Client: Here are my target and starting antibody Fv.

Target, a Bacillus heme-degrading monooxygenase: MIIVNNQVRVEKGSADHLVKRFNKQGQVEFMEGFLGMEVWVTQQTTDYDEVTIHTRWNRKEDFVNWTKSQAFGDAHAHGKAKPEGLLKNKITYYEVQVTRPALQKKKA

Starting design: VH: QVQLQESGPGLVKPSQTLSLTCTVSGYSSEYYNSWNWIRQHPGKGLEWIGYIKLLDITSYNPSLKSRVTISRDTSKNQFSLKLSSVTAADTAVYYCARKDYEDFYWGQGTLVTVSS VL: DVVMTQSPLSLPVTLGQPASISCRSSQSLVSEQGNNYLEWFQQRPGQSPRLLIYGGSNRASGVPDRFSGSGSGTDFTLKISRVEAEDVGVYYCYQTIILSHTFGQGTKLEIK

Predicted starting complex, target first:
């Protein structure tokens, strides 16, 4: 399982605009090997807002295919302005090595 | 504003590898752009060579794919073109270009001549 | 590959008159969401190309309003409402709908 995080730093007060872009279904949900998306807002920042777009993929190739797809192009097209107050972003790729799923206890 | 500048040898001998570097300055988003190489033969039109995106994701013109490598050095804010086994047919002005959704930035171009 | 065909290849125009350049693609450039993956570039003599139109019809920043793009799918048109001397150059359409990007052959605009 592959994780790709896009950590976006924006001017203080601008996080809501970026979060709203992801508050609707897109085309990425239908891509082969897509396992899910979450949008995280970093807490306790003082001079900026920080939003992480977290995506999970079965294989690295599935993520690569998405970046080459019309689904990706459409999500980033339409003359959409850059996120309001964008300061910088960093993209980090992770290979998941260990997963420990939650389990339910049996009644003693 | 984003600015691009090509650099590299202007003369390459046949059968050698053409190697160019593009230095990018100004604001750059890692997620929303592609870094392209495009060439123009003397008196002819534009030909797309390929691009590189985040995580070193590449796509190449099928007619050149067997000879082309595009790579990035993010620490230097640079990306590079290597074209192997060149012939006189590869003589062209080579442009680097960066595509954003609303913008497309071009370098000034550099002439590469392939000659003995 | 997507073949991009421009017409005309040579376009002599009188100053102050309109100009129109056609671009046809061998397959559709529009996505299911209605986005056209078609750009127009201008290359003045001795200069690098510059973006005029993106998405088939959207004027790029700093481009005069006498330039407009129209069309969808396989047929696109670049129009100049009144040609000025600085508009001399070669105009290219360019598609990115598939991974192998392609340009049209170019249309050379000249002043009569």

Where do they meet?

Consultant: The site spans the target's helical residues F63 to D74, the loop from H76 to L86, and strand residues including N6, I91 and Y93. Binder residues carry HC (heavy chain) or LC (light chain), unlabelled residues are the target's, and numbering is sequential along each chain. All structures and outcomes here are computational predictions, not measurements. Each candidate is compared with the template, the best design so far.

Client: Could LC E32->D + LC Y37->R give the binder a tighter hold?

Consultant: No, a far looser predicted hold, with no reliable pose. LC E32 only grazes Q70, but LC Y37 lies against G73 and hydrogen-bonds to D74 and the helix backbone. Losing that tyrosine is the likelier cause.

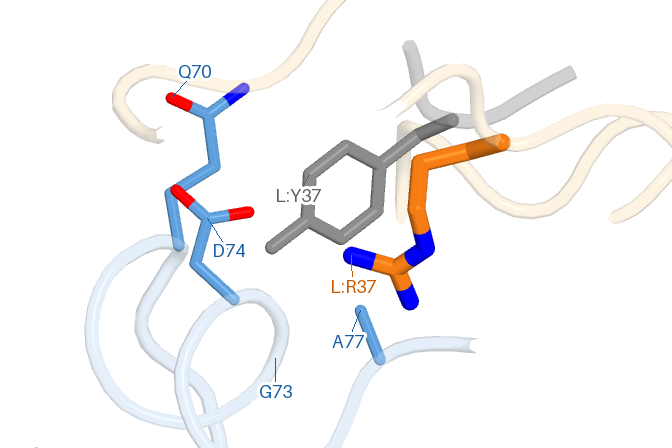
LC Y37->R near Q70, G73 and D74, with the old side chain gray, the new one orange and target residues blue. These views use one predicted model apiece and draw its polar contacts as dashes; the discussion ignores those that don't recur across predictions.

Client: Is HC E30->S + HC Y32->P + LC Y37->D likely to make the binder stickier?

Consultant: No, likely much less sticky, and its placement is uncertain. HC E30 contributes little contact, but proline removes the ring against H76, and aspartate could repel D74.

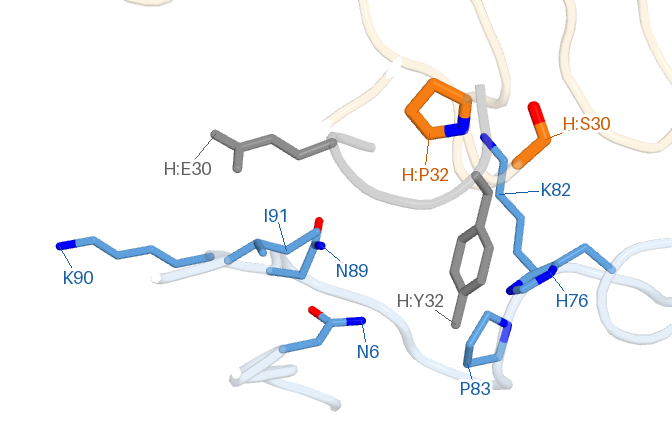
HC Y32->P + HC E30->S near N6, H76 and N89, overlaid on the template's pose.

Client: Relative to the template, is HC K53->T + LC Q33->H + LC Y37->N tighter or looser?

Consultant: Far looser in the prediction, with no trustworthy pose. HC K53 bonds to the T67 backbone, and LC Q33 touches Q27 and D74. Threonine and asparagine may be too short to replace the lysine and tyrosine.

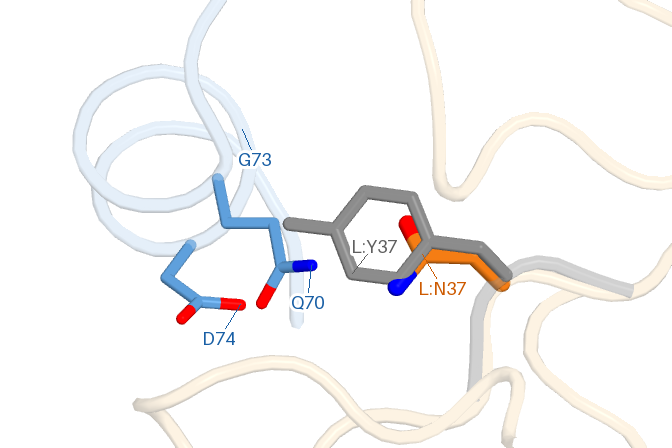
LC Y37->N near Q70, G73 and D74, overlaid on the template's pose.

Client: Does HC Y27->W + HC T58->V retain, exceed or fall short of the template's binding?

Consultant: It retains it, as modelled. The HC 27 ring shifts from L86 to K88, and HC 58 loses its backbone bond to K68. New CDR-H3 contacts with K82 and P83 may compensate. The template stays.

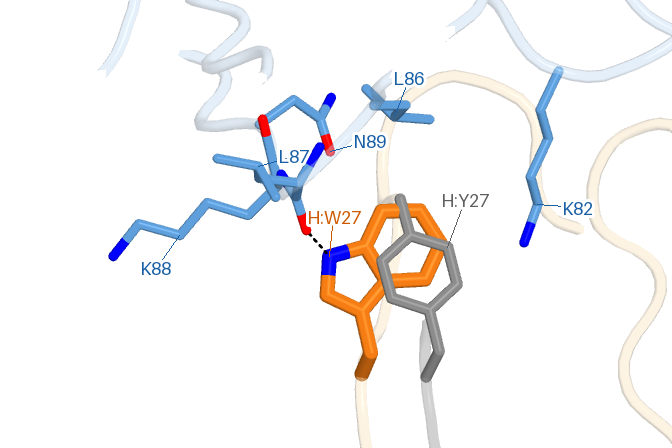
HC Y27->W near L86 and K88.

Client: Could HC S29->G + HC Y31->W + LC S31->F tighten the hold?

Consultant: No, the computed hold is far looser and the pose unresolved. HC S29 is peripheral, but HC Y31 nestles among N6, F72, H76 and I91, where tryptophan may crowd. Phenylalanine cannot make LC S31's hydrogen bond to D74.

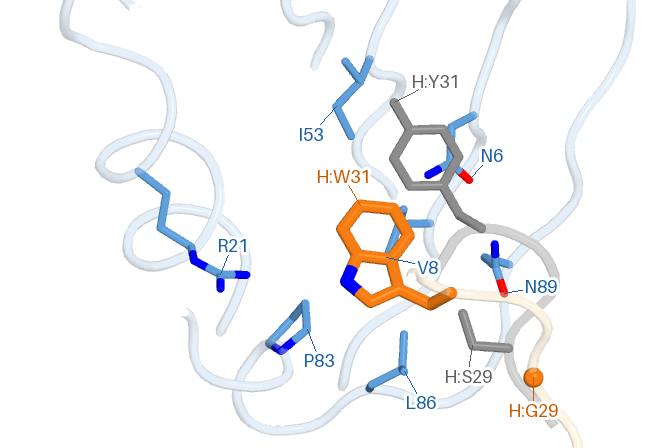
HC Y31->W + HC S29->G near N6, P83 and N89.

Client: Is HC E102->L + LC N35->L + LC Y37->K likely to be stickier?

Consultant: No, likely far less sticky, with no dependable pose. HC E102 bonds to the K80 backbone, LC N35 to D74 and H78, and LC Y37 to D74. Leucine side chains cannot hydrogen-bond, so too much of this polar network probably disappears.

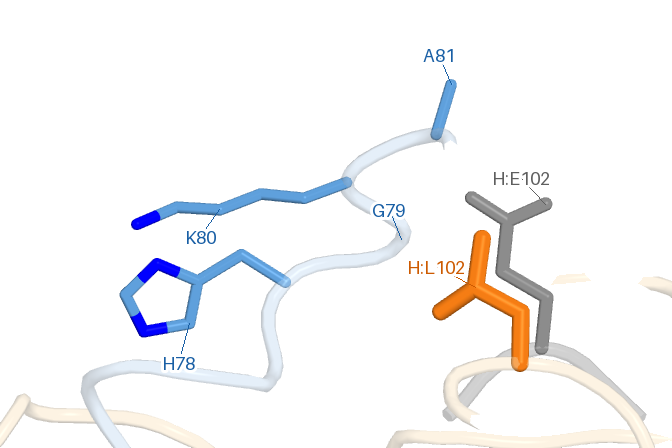
HC E102->L near G79 and K80, overlaid on the template's pose.

Client: Is HC S29->N + HC K99->R + HC E102->R tighter or looser?

Consultant: Tighter, by prediction, so it becomes the template. HC R102 bonds to the G79 backbone and lies along K80, reversing glutamate's pattern. Arginine is a hydrogen-bond donor, which suits exposed carbonyls. HC D100 also gains a salt bridge to K82, while HC N29 and HC R99 only brush the target. No single mutation can be credited.

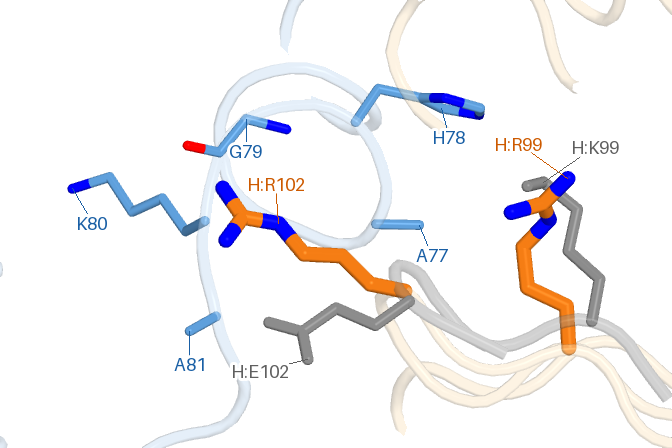
HC E102->R + HC K99->R near A77, G79 and K80.

Client: Does HC S28->W + HC L55->I + HC Y101->A retain, exceed or fall short of that binding?

Consultant: It is predicted to fall far short, without a convincing pose. HC S28 has no stable contact, while HC L55 covers F63, I91 and Y93. Alanine removes the HC Y101 ring from H76 and A81 to P83, plausibly the largest loss.

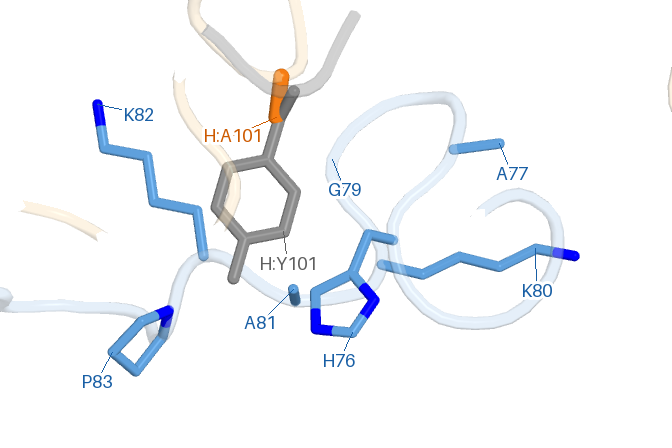
HC Y101->A near H76, A81, K82 and P83.

Client: Could HC L54->I + LC Y37->R give a tighter hold?

Consultant: No, a looser modelled hold. HC I54 keeps F63 and I91 and adds T67. LC R37 forms a salt bridge with D74, but loses tyrosine's bond to that residue's backbone, and HC T58 releases K68. Charge pairing apparently does not make up for the losses.

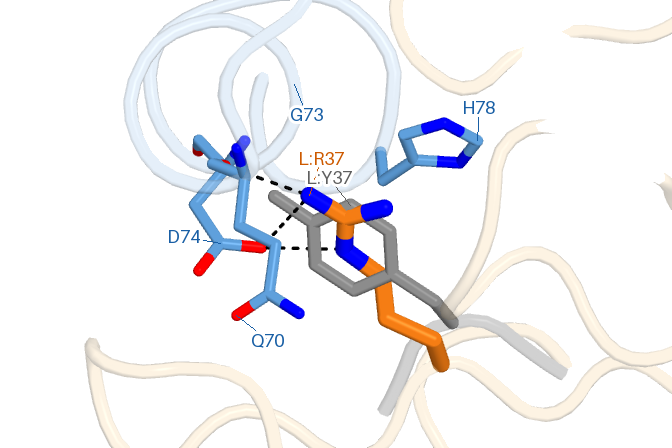
LC Y37->R near Q70, G73, D74 and H78.

Client: Is HC E30->K + HC D100->S + LC N35->D likely to be stickier?

Consultant: No, likely much less sticky, and no pose is credible. HC E30 is marginal, but serine cannot keep the K82 salt bridge. Aspartate at LC 35 replaces a hydrogen-bond partner of D74 with a like charge, probably a poor trade.

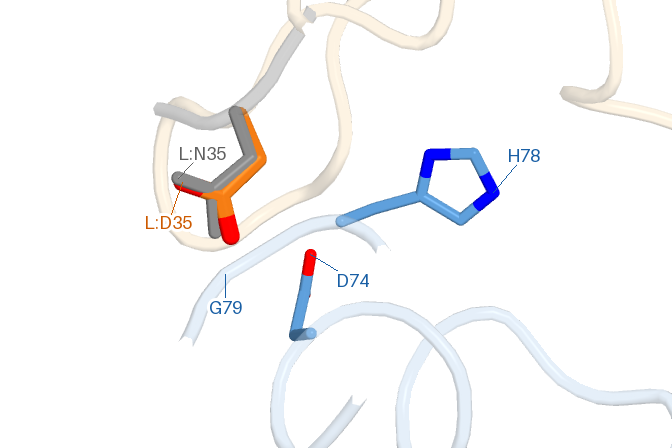
LC N35->D near D74 and H78, overlaid on the template's pose.

Client: Is HC R99->H + HC Y101->W tighter or looser?

Consultant: Looser, as computed. HC H99 settles against A77, and HC W101 adds K80 to tyrosine's contacts. However, the K82 salt bridge, the K68 backbone bond and HC L54's contact with I91 vanish, suggesting that local gains disturb the wider fit.

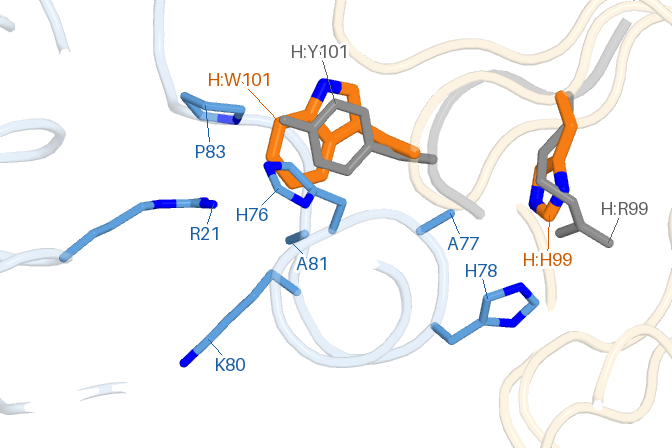
HC Y101->W + HC R99->H near H76, A77 and K80.

Client: Does HC K53->F + LC L99->V retain, exceed or fall short of the template's binding?

Consultant: It far exceeds it in the prediction and becomes the template. HC F53 gives up lysine's bond to the T67 backbone and rests against T67 and F72, plausibly a better match for that aromatic surface. LC V99 still touches K68. HC Y31 moves from N6 and I91 toward P83 and L86.

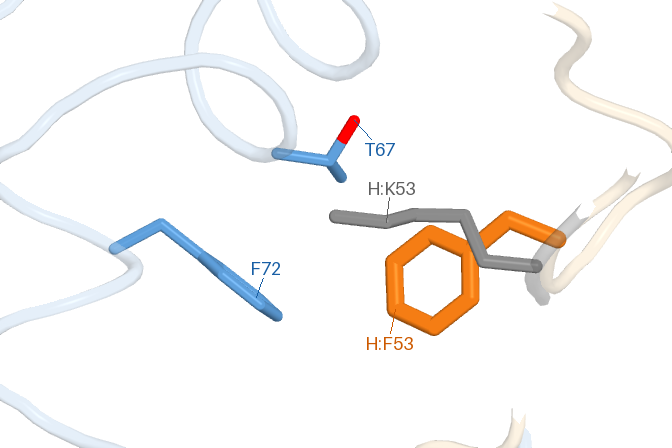
HC K53->F near T67 and F72.

Client: Could HC N29->D + LC V99->Y tighten the hold?

Consultant: No, the expected hold is looser. HC D29 turns a glancing contact into a salt bridge with K82, and LC Y99 stays on K68. But HC Y101 loses its bonds to the K80 and A81 backbone, which may matter more than an exposed ion pair.

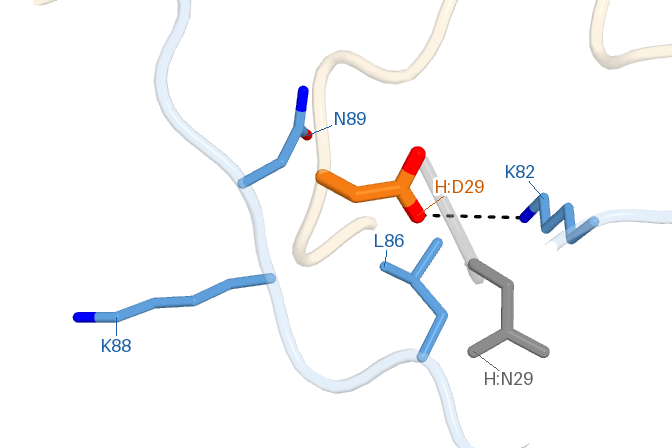
HC N29->D near K82 and L86, with the template overlaid on the new pose.

Client: Is HC Y32->F + HC Y101->T + LC N35->H likely to be stickier?

Consultant: No, likely far less sticky, with its position in doubt. Phenylalanine lacks the hydroxyl to keep HC Y32's bond to N6. Threonine probably cannot span the loop from H76 to K82, and histidine may upset LC N35's bond to D74.

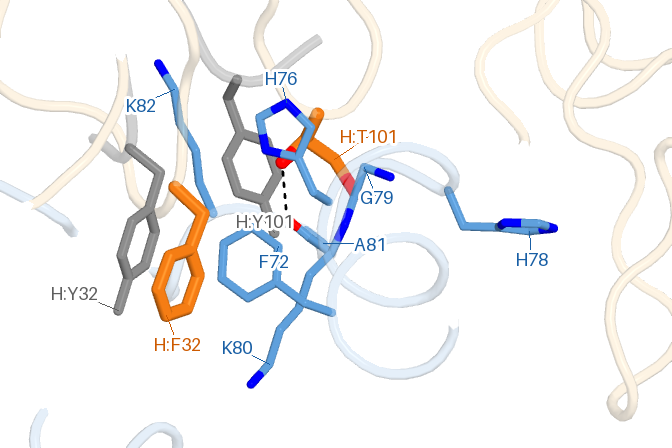
HC Y101->T + HC Y32->F near F72, H76 and A81.

Client: Is HC R102->W + LC Q33->N tighter or looser?

Consultant: Far looser, according to the prediction. LC N33 turns packing against Q27 and D74 into hydrogen bonds. HC W102 spreads over A81 to P83 but loses arginine's bond to the A77 backbone, and HC Y101 loses its bonds to K80 and A81. The bulky ring may displace its neighbour.

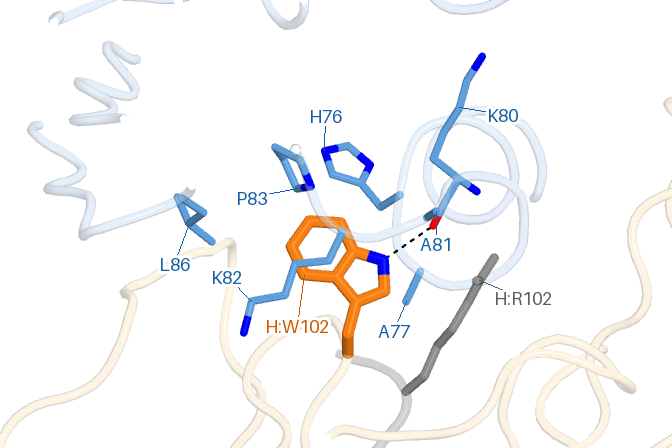
HC R102->W near A77, A81, K82 and P83.

Client: Does HC Y101->L + LC Y37->L retain, exceed or fall short of the template's binding?

Consultant: Its computed binding falls far short, and no pose is reliable. Both tyrosines combine packing with hydrogen bonds, one on the loop and one around D74. Leucine offers neither a ring nor a hydroxyl, so hydrophobicity alone seems insufficient.

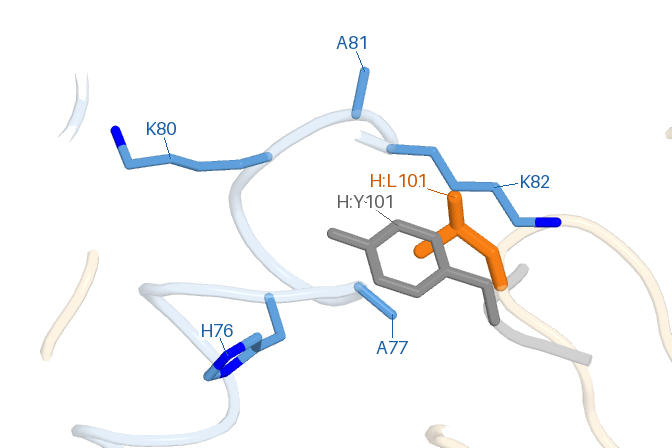
HC Y101->L near H76, K80 and A81, overlaid on the template's pose.

Client: Could LC E32->G + LC I97->V give a tighter hold?

Consultant: No, the predicted hold stays similar, so the template remains. LC 32 still skims Q70 and LC 97 still leans on it, suggesting that this edge tolerates smaller side chains.

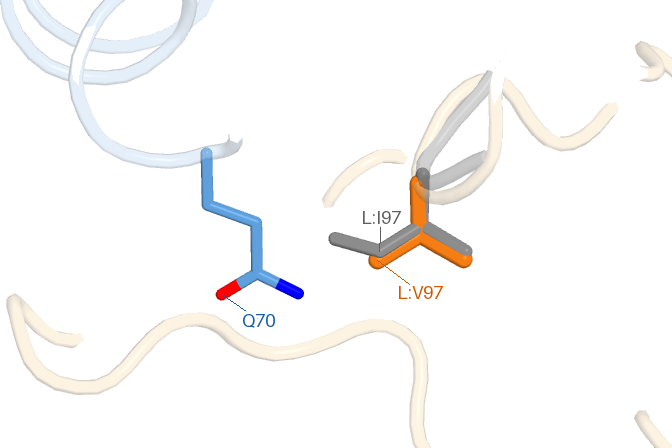
LC I97->V near Q70.

Client: Is HC F53->K + LC I97->V likely to be stickier?

Consultant: No, likely less sticky. Lysine regains the T67 backbone bond but loses F72, and HC Y31 swings back toward N6 and I91. LC V97 keeps Q70 and was tolerated in the previous candidate, so losing the phenylalanine probably explains the drop.

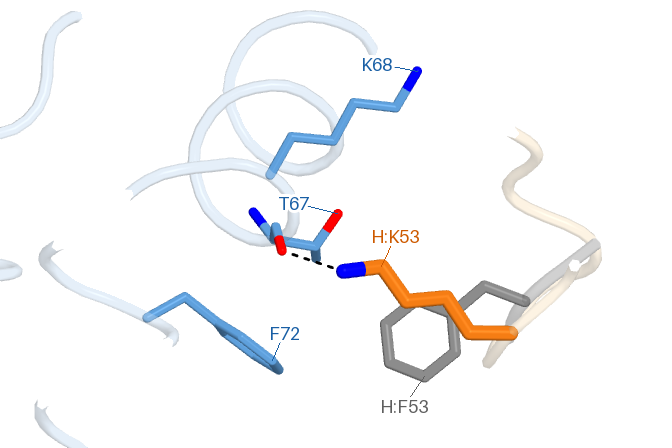
HC F53->K near T67, K68 and F72.

Client: Which design is best overall?

Consultant: The one carrying HC S29->N + HC K53->F + HC K99->R + HC E102->R + LC L99->V. Its interface is confidently modelled, and its predicted binding is far better than the starting design's.

Final design: VH: QVQLQESGPGLVKPSQTLSLTCTVSGYSNEYYNSWNWIRQHPGKGLEWIGYIFLLDITSYNPSLKSRVTISRDTSKNQFSLKLSSVTAADTAVYYCARRDYRDFYWGQGTLVTVSS VL: DVVMTQSPLSLPVTLGQPASISCRSSQSLVSEQGNNYLEWFQQRPGQSPRLLIYGGSNRASGVPDRFSGSGSGTDFTLKISRVEAEDVGVYYCYQTIIVSHTFGQGTKLEIK

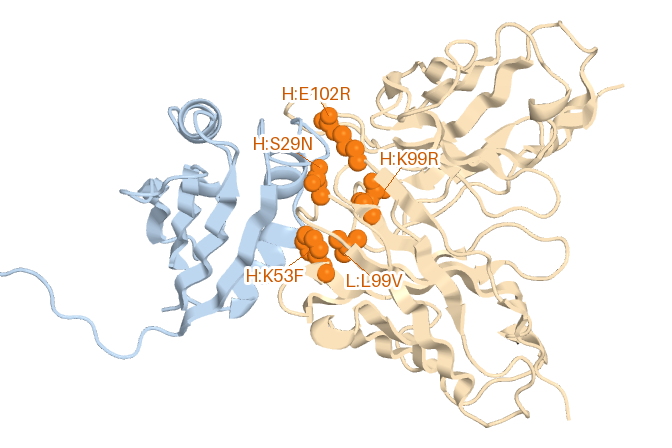
The final complex, with the target pale blue, the binder pale orange and side chains that differ from the start as orange spheres.

Client: What does this target want from a binder?

Consultant: The predictions favor hydrophobic cover over F63, T67, F72 and I91, supplied by HC F53, HC L54, HC L55 and HC I57, with HC Y32 alongside. On the loop from H76 to K82, they favor tyrosine at HC 101 and arginine at HC 102, both bonding to the backbone. Around D74, they favor neutral hydrogen-bond donors: LC S31, LC N35 and LC Y37.

They disfavor replacing HC Y101 or LC Y37, placing acids beside D74, and adding bulk or salt bridges at the expense of the loop's backbone bonds. LC 32 and LC 97 look more forgiving. Every candidate combines mutations, so these preferences for individual positions remain inferences.